Scientist: The target is the bacterial glycine cleavage system H protein: MSNPSNLRYAPTHEWAKQDGDVVTIGVTAFAIEQLTEPTYLELPTVGAELKAGDKFGIIESYKSTSDLYSPVAGTVIERNEPLVDDGPTKRKGDPKPVNDDAFGAGWMVKIKLAPGATLEHLLTAAQYDQQLASEGH

The starting binder is a nanobody, numbered sequentially along its chain: QVQLVESGGGLVQAGGTLKLSCAASGSDSRVIEAAWYRQAPGKQRELVASITDSGSTNYADSVKGRFTISKDNAENTLYLRMNSLKPEDTAVYYCKAIYVKDGGWYEYWGQGTQVTVSS

This is the structural model for those sequences.
Amino acid sequence: MSNPSNLRYAPTHEWAKQDGDVVTIGVTAFAIEQLTEPTYLELPTVGAELKAGDKFGIIESYKSTSDLYSPVAGTVIERNEPLVDDGPTKRKGDPKPVNDDAFGAGWMVKIKLAPGATLEHLLTAAQYDQQLASEGH
Amino acid sequence: QVQLVESGGGLVQAGGTLKLSCAASGSDSRVIEAAWYRQAPGKQRELVASITDSGSTNYADSVKGRFTISKDNAENTLYLRMNSLKPEDTAVYYCKAIYVKDGGWYEYWGQGTQVTVSS
Repeated sequence: MSNPSNLRYAPTHEWAKQDGDVVTIGVTAFAIEQLTEPTYLELPTVGAELKAGDKFGIIESYKSTSDLYSPVAGTVIERNEPLVDDGPTKRKGDPKPVNDDAFGAGWMVKIKLAPGATLEHLLTAAQYDQQLASEGH
Repeated sequence: QVQLVESGGGLVQAGGTLKLSCAASGSDSRVIEAAWYRQAPGKQRELVASITDSGSTNYADSVKGRFTISKDNAENTLYLRMNSLKPEDTAVYYCKAIYVKDGGWYEYWGQGTQVTVSS
């Protein structure tokens, strides 16, 4: 599975796609391969303010549970609502797109970057691939 | 800059127990994810166990039920308690940690500690 070159990556396996001052965030296909098919996803409310490295959610499978960390500082302006439970309507979330299309339909949140925030602290695809190789992959 | 130092390795008979420690020095940074890896001669490094900032743990199938990862945030120390050791567990064990400092993410590895399990 190749990691798209137009994204930036956190060492904890989140990807970030920048479009101006808006950054879309999800997890890599590698992360899902390790976790196995997700069964539950918890995401922050729209309006939540995050620093780089803040836990913003939880992803679970039958095998394991993992924390999600924000690659960037900013404010959550959008969530991929079908992925998560909706308490008011009691609809169960369906995280299947995270499994099936991690870099596309599996996106999780959109962050409006804090003033002065950049993605320069994040890994390029080549650097992320190098990290995975050092871990035996 | 952070240095990770493993200790607690050694020679043990099959069925025995060891407790590995990984002490962090040189940083007041928050560890957000930590793990133990191992590498046997002629094999690739493999994940043994990991622990997240919230305390969620994951284990390789080969060690599940026998090994326990834990951390002591006050002492900046990661542990791996290994019970019911088998010759197949013989390897150099490495700790890894991901730290967040000043908006940056940093990955550090220890130099490793040898674990040898005799039959």

Colleague: Every structure here, and every gain, loss or tie, is computed rather than measured.

Scientist: Binder I98, in CDR3, packs against target P11 and T12. Should I worry that I98L might wreck binding?

Colleague: Yes, binding is predicted to worsen, and no reliable pose emerges. Leucine is equally hydrophobic but branches differently, so shape may matter against this loop.

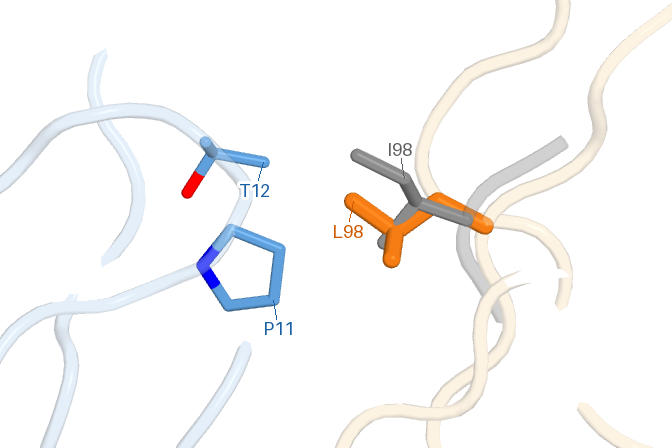
I98L beside target P11 and T12, with the old side chain gray, the new one orange and target residues blue. The close-ups each come from a single predicted structure, whose polar contacts are dashed; a bond that most other predictions lack is treated as absent in the text.

Scientist: Binder G103, also in CDR3, only grazes target H121. Is I98T/G103A predicted to bind more strongly?

Colleague: No, it appears weaker, again without a dependable pose. Threonine branches like isoleucine but offers less nonpolar surface, though the alanine could also be responsible.

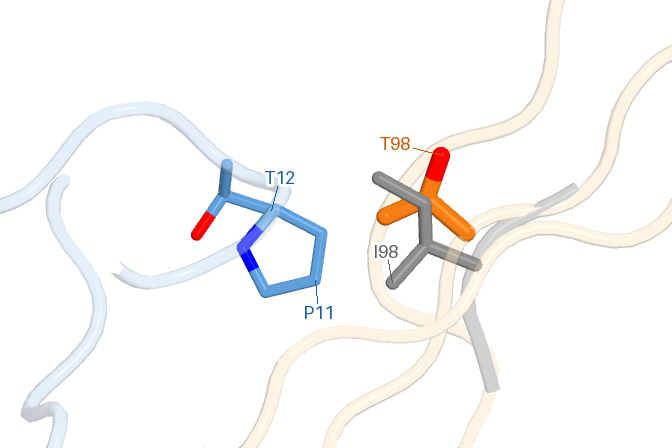
I98T laid onto the earlier pose, with target P11 and T12.

Scientist: In CDR2, binder D53 rests against target Y69 and hydrogen-bonds to it through its backbone. Characterise the effect of D53V.

Colleague: Unfavourable: predicted binding suffers, and the pose becomes uncertain. Valine might distort the backbone that makes that bond. The starting design remains the template.

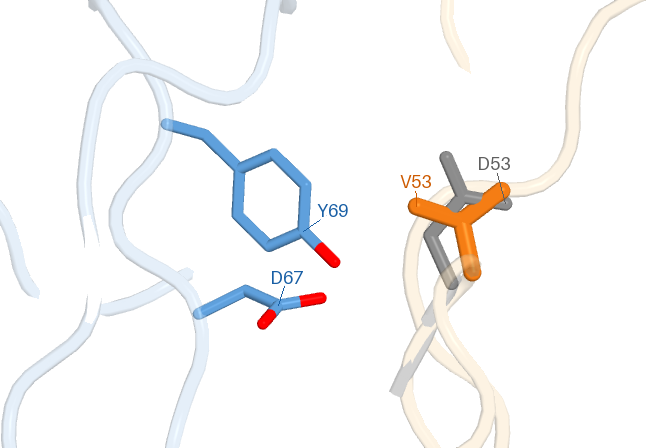
D53V with target D67 and Y69.

Scientist: In CDR1, binder I32 touches target T12 and Y69, with a backbone hydrogen bond to Y69. S56, in CDR2, touches target T65. Would you expect I32L/S56N to loosen the hold?

Colleague: No, the modelled hold tightens, making this the template. L32 keeps those contacts and adds target G53. N56 gains a hydrogen bond to target D67, and binder S54 gains one to target K55. Better packing and the asparagine's longer reach could both contribute.

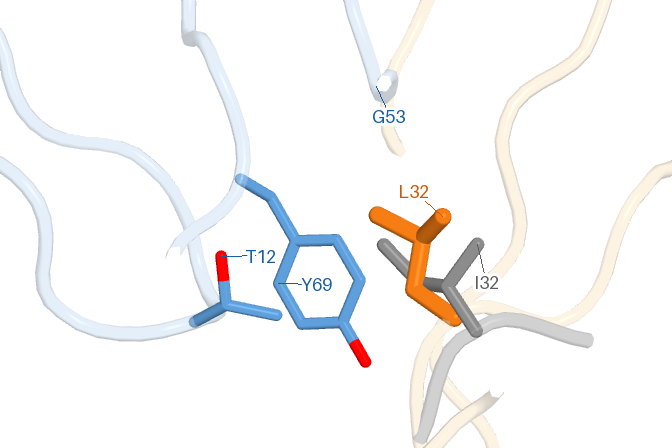
I32L with target T12, G53 and Y69.

Scientist: Binder E107, in CDR3, lies against target Q131 and near target E135. After E107I, does the binder attach better?

Colleague: Yes, it is predicted to, and the mutation stays. Isoleucine keeps Q131 and reaches target P11. It probably helps by replacing repulsion between two glutamates with nonpolar packing.

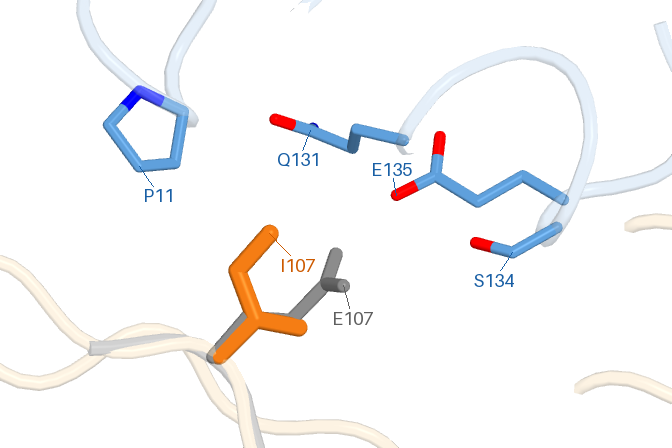
E107I with target P11, Q131, S134 and E135.

Scientist: Binder N58, in CDR2, now just brushes target K63 and S64. Could N58K damage binding?

Colleague: No, predicted binding is about the same, so the template stands. Lysine packs against target S64 and hydrogen-bonds to target S66, while binder W105 picks up target S70. The added contacts bring no evident benefit.

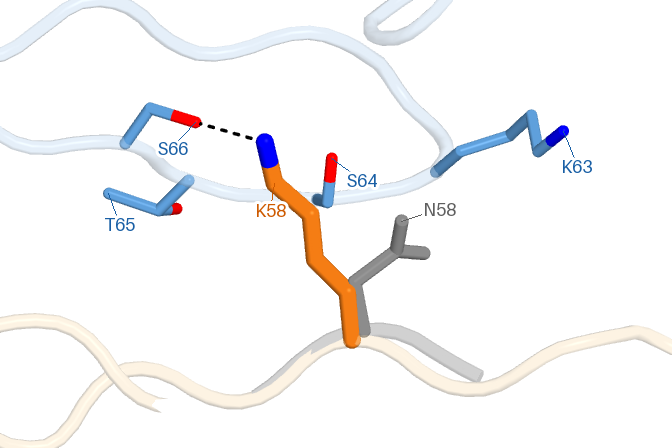
N58K with target K63, S64, T65 and S66.

Scientist: Binder I98 still sits on target P11 and T12. Is I98K predicted to bind more strongly?

Colleague: No, it appears far weaker, with no credible pose. Lysine lacks isoleucine's compact shape, and its charge is probably costly in a nonpolar contact.

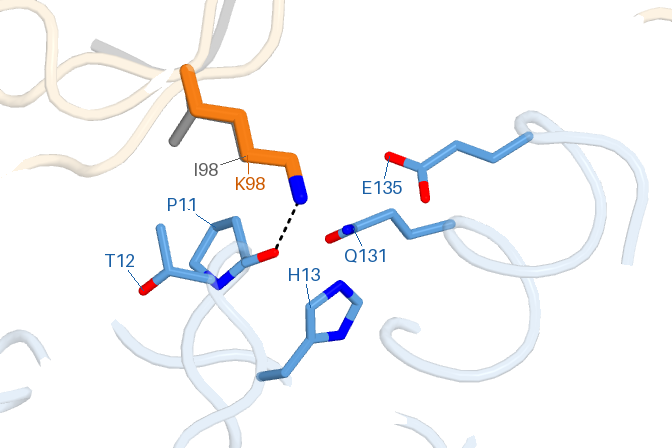
I98K with target P11, T12, H13, Q131 and E135.

Scientist: Binder L32 contacts target T12 and Y69, while G104 in CDR3 skims target H121. Characterise L32D/G104L.

Colleague: Very unfavourable: predicted binding drops sharply and the pose is unresolved. Aspartate puts a charge where leucine packed against an aromatic ring, a plausible cause, although G104L may contribute.

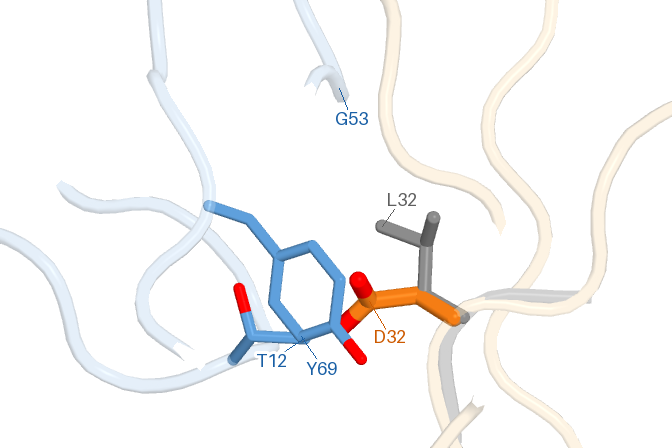
L32D laid onto the earlier pose, with target T12, G53 and Y69.

Scientist: Binder T52, in CDR2, packs against and hydrogen-bonds to target D67. K101, in CDR3, has no lasting contact. Would you expect T52S/K101D to loosen the hold?

Colleague: No, it tightens in the prediction, giving a new template. Serine keeps the hydrogen bond without the packing, and D101 has no steady partner. Binder D53 loses target Y69, and binder S54 loses target K55, so the contacts don't explain the gain.

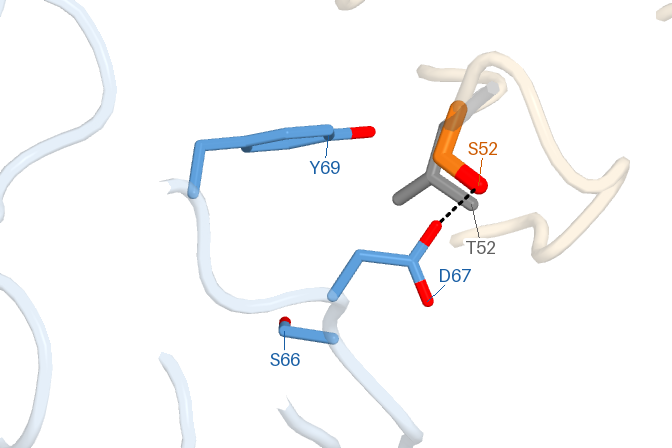
T52S with target S66, D67 and Y69.

Scientist: Binder W105, in CDR3, lies against target A10, P11, T12 and G53. Does the binder attach better after W105F?

Colleague: Yes, predicted attachment improves, and F105 joins the template. It gives up T12 but adds target A52, P71, H121 and L122. The smaller ring probably settles more fully among these largely nonpolar residues.

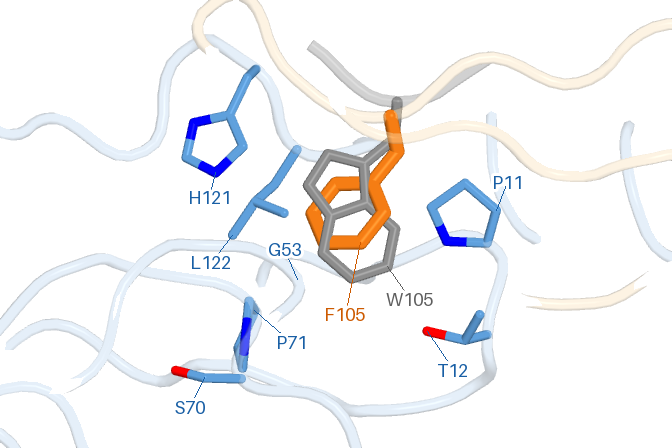
W105F with target P11, T12, G53, S70, P71, H121 and L122.

Scientist: Binder S54, in CDR2, hydrogen-bonds to target D67, and I98 still meets target P11 and T12. Should S54A/I98L worry me?

Colleague: Yes, binding is predicted to worsen. L98 keeps both contacts, but alanine cannot make serine's bond. Binder R30 also loses a salt bridge to target D54, while binder N56 and F105 slip off target T65 and A52, respectively. I98L alone was unfavourable earlier, so the missing hydroxyl may not be the cause.

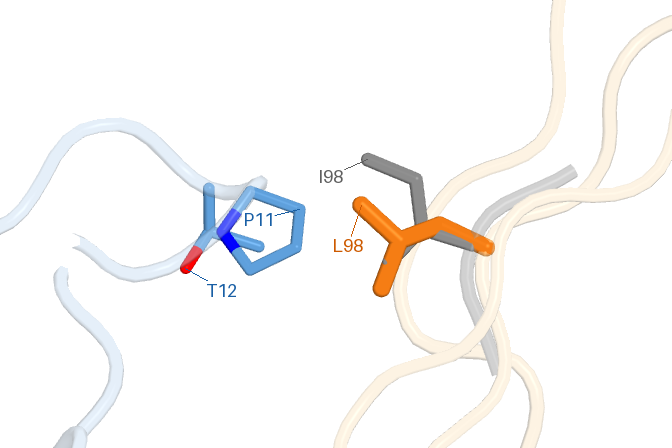
I98L with target P11 and T12.

Scientist: In this template, binder N58 only grazes target K63. Is N58K predicted to bind more strongly here?

Colleague: No, it appears comparable and is not kept. Lysine again reaches target S64 and S66. Perhaps these polar contacts merely replace ones with water.

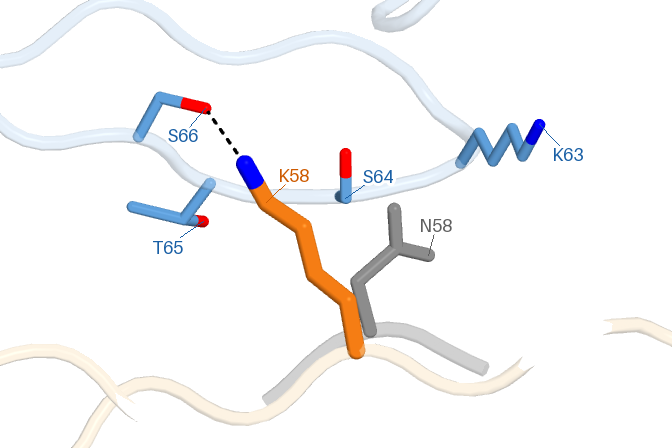
N58K with target K63, S64, T65 and S66.

Scientist: Binder S54 bonds to target D67, and binder N56 leans on target T65. Characterise S54H/N56H.

Colleague: Neutral: predicted binding is essentially unaltered, and so is the template. Both histidines hydrogen-bond to D67, H56 keeps T65, and H54 adds target K55, while binder F105 loses target A52. Larger side chains seem tolerable here when they can still donate hydrogen bonds.

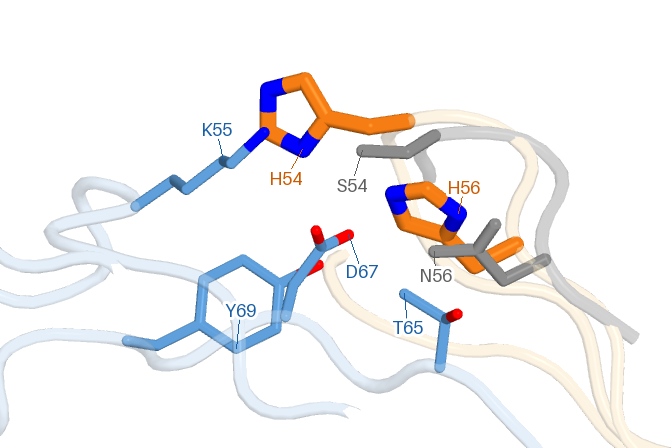
S54H/N56H with target K55, T65, D67 and Y69.

Scientist: Binder G104 has only a glancing contact with target H121. Would you expect G104V to loosen the hold?

Colleague: No, the computed hold hardly changes, and glycine stays. Valine scarcely reaches H121 either, and binder F105 loses target A52. That tolerance points to L32D as the likelier problem in the earlier pair.

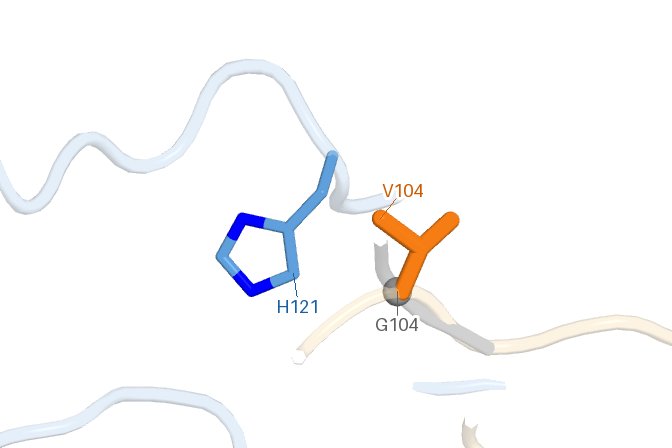
G104V with target H121.

Scientist: Binder D28, S29 and E33, in CDR1, have no steady contacts, and N58 brushes target K63. Does D28G/S29G/E33I/N58K attach better?

Colleague: Yes, it is predicted to, and all four mutations enter the template. The glycines make no lasting contact, and K58 meets target S64 and S66. I33 packs against target T12 and Y69, while binder L32 leaves T12. Binder D53 regains packing and a hydrogen bond with Y69, though near the like charge of target D67. N58K alone was neutral, so I33's nonpolar packing is a plausible contributor, but it is never tested separately.

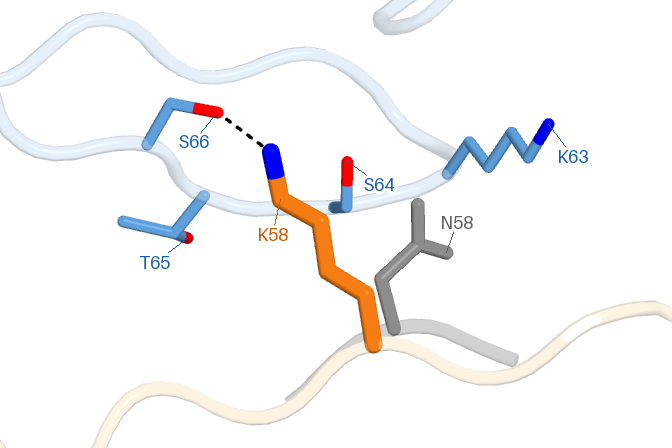
N58K with target K63, S64, T65 and S66.

Scientist: Binder I107 touches target P11 and Q131. Might I107M wreck binding?

Colleague: No, predicted binding holds about level, and isoleucine stays. Methionine keeps only Q131, suggesting that shedding the negative charge mattered more than reaching P11.

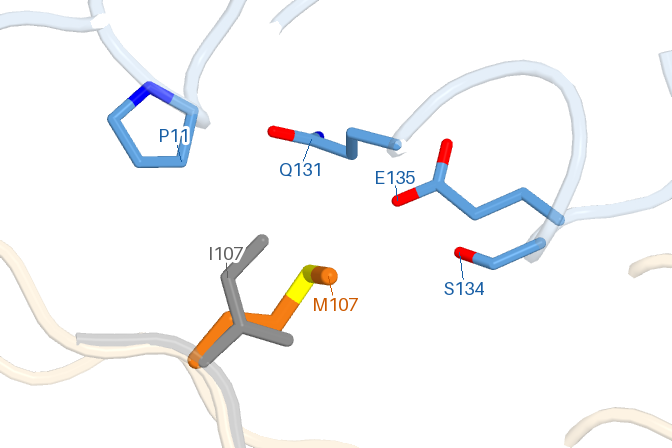
I107M with target P11, Q131, S134 and E135.

Scientist: Binder S52 and S54 hydrogen-bond to target D67, binder D53 to target Y69, and binder K58 to target S66. Is S52K/D53L/S54W/K58T predicted to bind more strongly?

Colleague: No, it appears much weaker. K52 bonds to S66 instead, L53 hardly reaches Y69, W54 rests on target K55, and T58 has no steady contact. Binder N56 loses D67, L32 loses its backbone bond to Y69, and F105 loses target A10. Dismantling the hydrogen bonds around D67 and Y69 probably explains the drop, though no single mutation can be blamed.

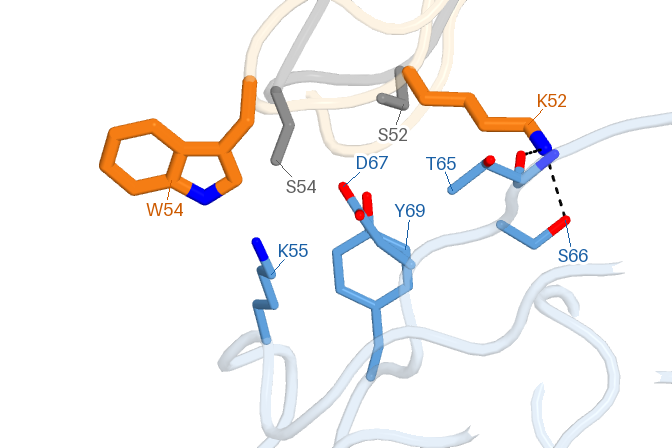
S54W and S52K with target K55, T65, S66, D67 and Y69.

Scientist: Binder L32 contacts target G53 and Y69, binder S54 and N56 bond to target D67, and binder I98 sits on target P11 and T12. Characterise L32Y/S54H/N56H/I98N.

Colleague: Strongly unfavourable: predicted binding falls steeply, with no trustworthy pose. The histidine pair was tolerated before, which casts suspicion on a bulky tyrosine at 32, a polar asparagine at 98, or both.

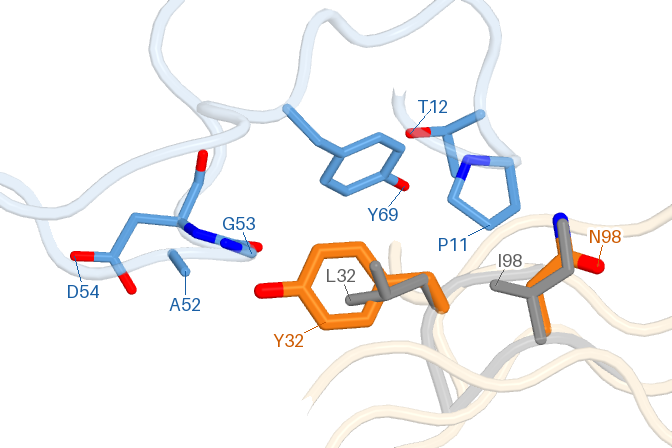
L32Y and I98N laid onto the earlier pose, with target P11, T12, A52, G53, D54 and Y69.

Scientist: Which design is best overall?

Colleague: The template carrying D28G/S29G/I32L/E33I/T52S/S56N/N58K/K101D/W105F/E107I. It is predicted to bind far better than the start, with a confidently modelled interface: QVQLVESGGGLVQAGGTLKLSCAASGSGGRVLIAAWYRQAPGKQRELVASISDSGNTKYADSVKGRFTISKDNAENTLYLRMNSLKPEDTAVYYCKAIYVDDGGFYIYWGQGTQVTVSS

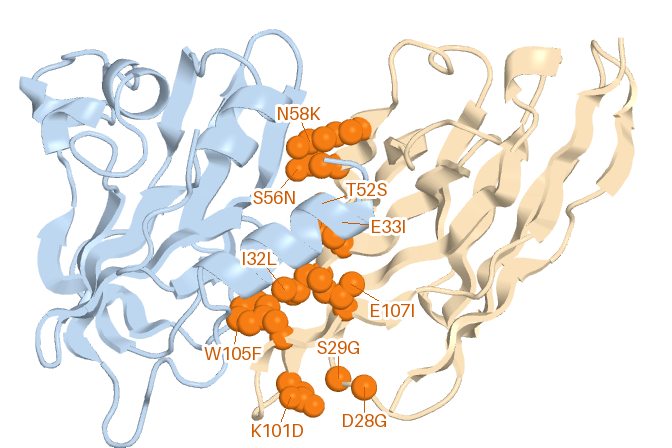
The final complex, with the target pale blue, the binder pale orange and side chains that differ from the start as orange spheres.

Scientist: What does this target want from a binder?

Colleague: The predictions favour nonpolar packing around target P11, T12 and Y69: leucine at binder 32, isoleucine at 33 and 98, and phenylalanine at 105, which extends to target P71 and L122. Binder 107 does best uncharged and hydrophobic.

Beside that patch, they favour hydrogen-bond donors at binder 52, 54 and 56 around target D67, with binder D53 kept against target Y69. The best model also has salt bridges from binder R30 to target D54 and binder K96 to target E135, where framework Y37 and W109 pack, though none of these binder residues was varied. Lysine at binder 58 and valine at 104 make little difference alone.

The predictions argue against replacing binder I98, even with leucine, and against an acid at 107 beside target E135. They also caution against a charge at binder 32, a hydrophobic residue at 53, and CDR2 changes that give up the hydrogen bonds to target D67.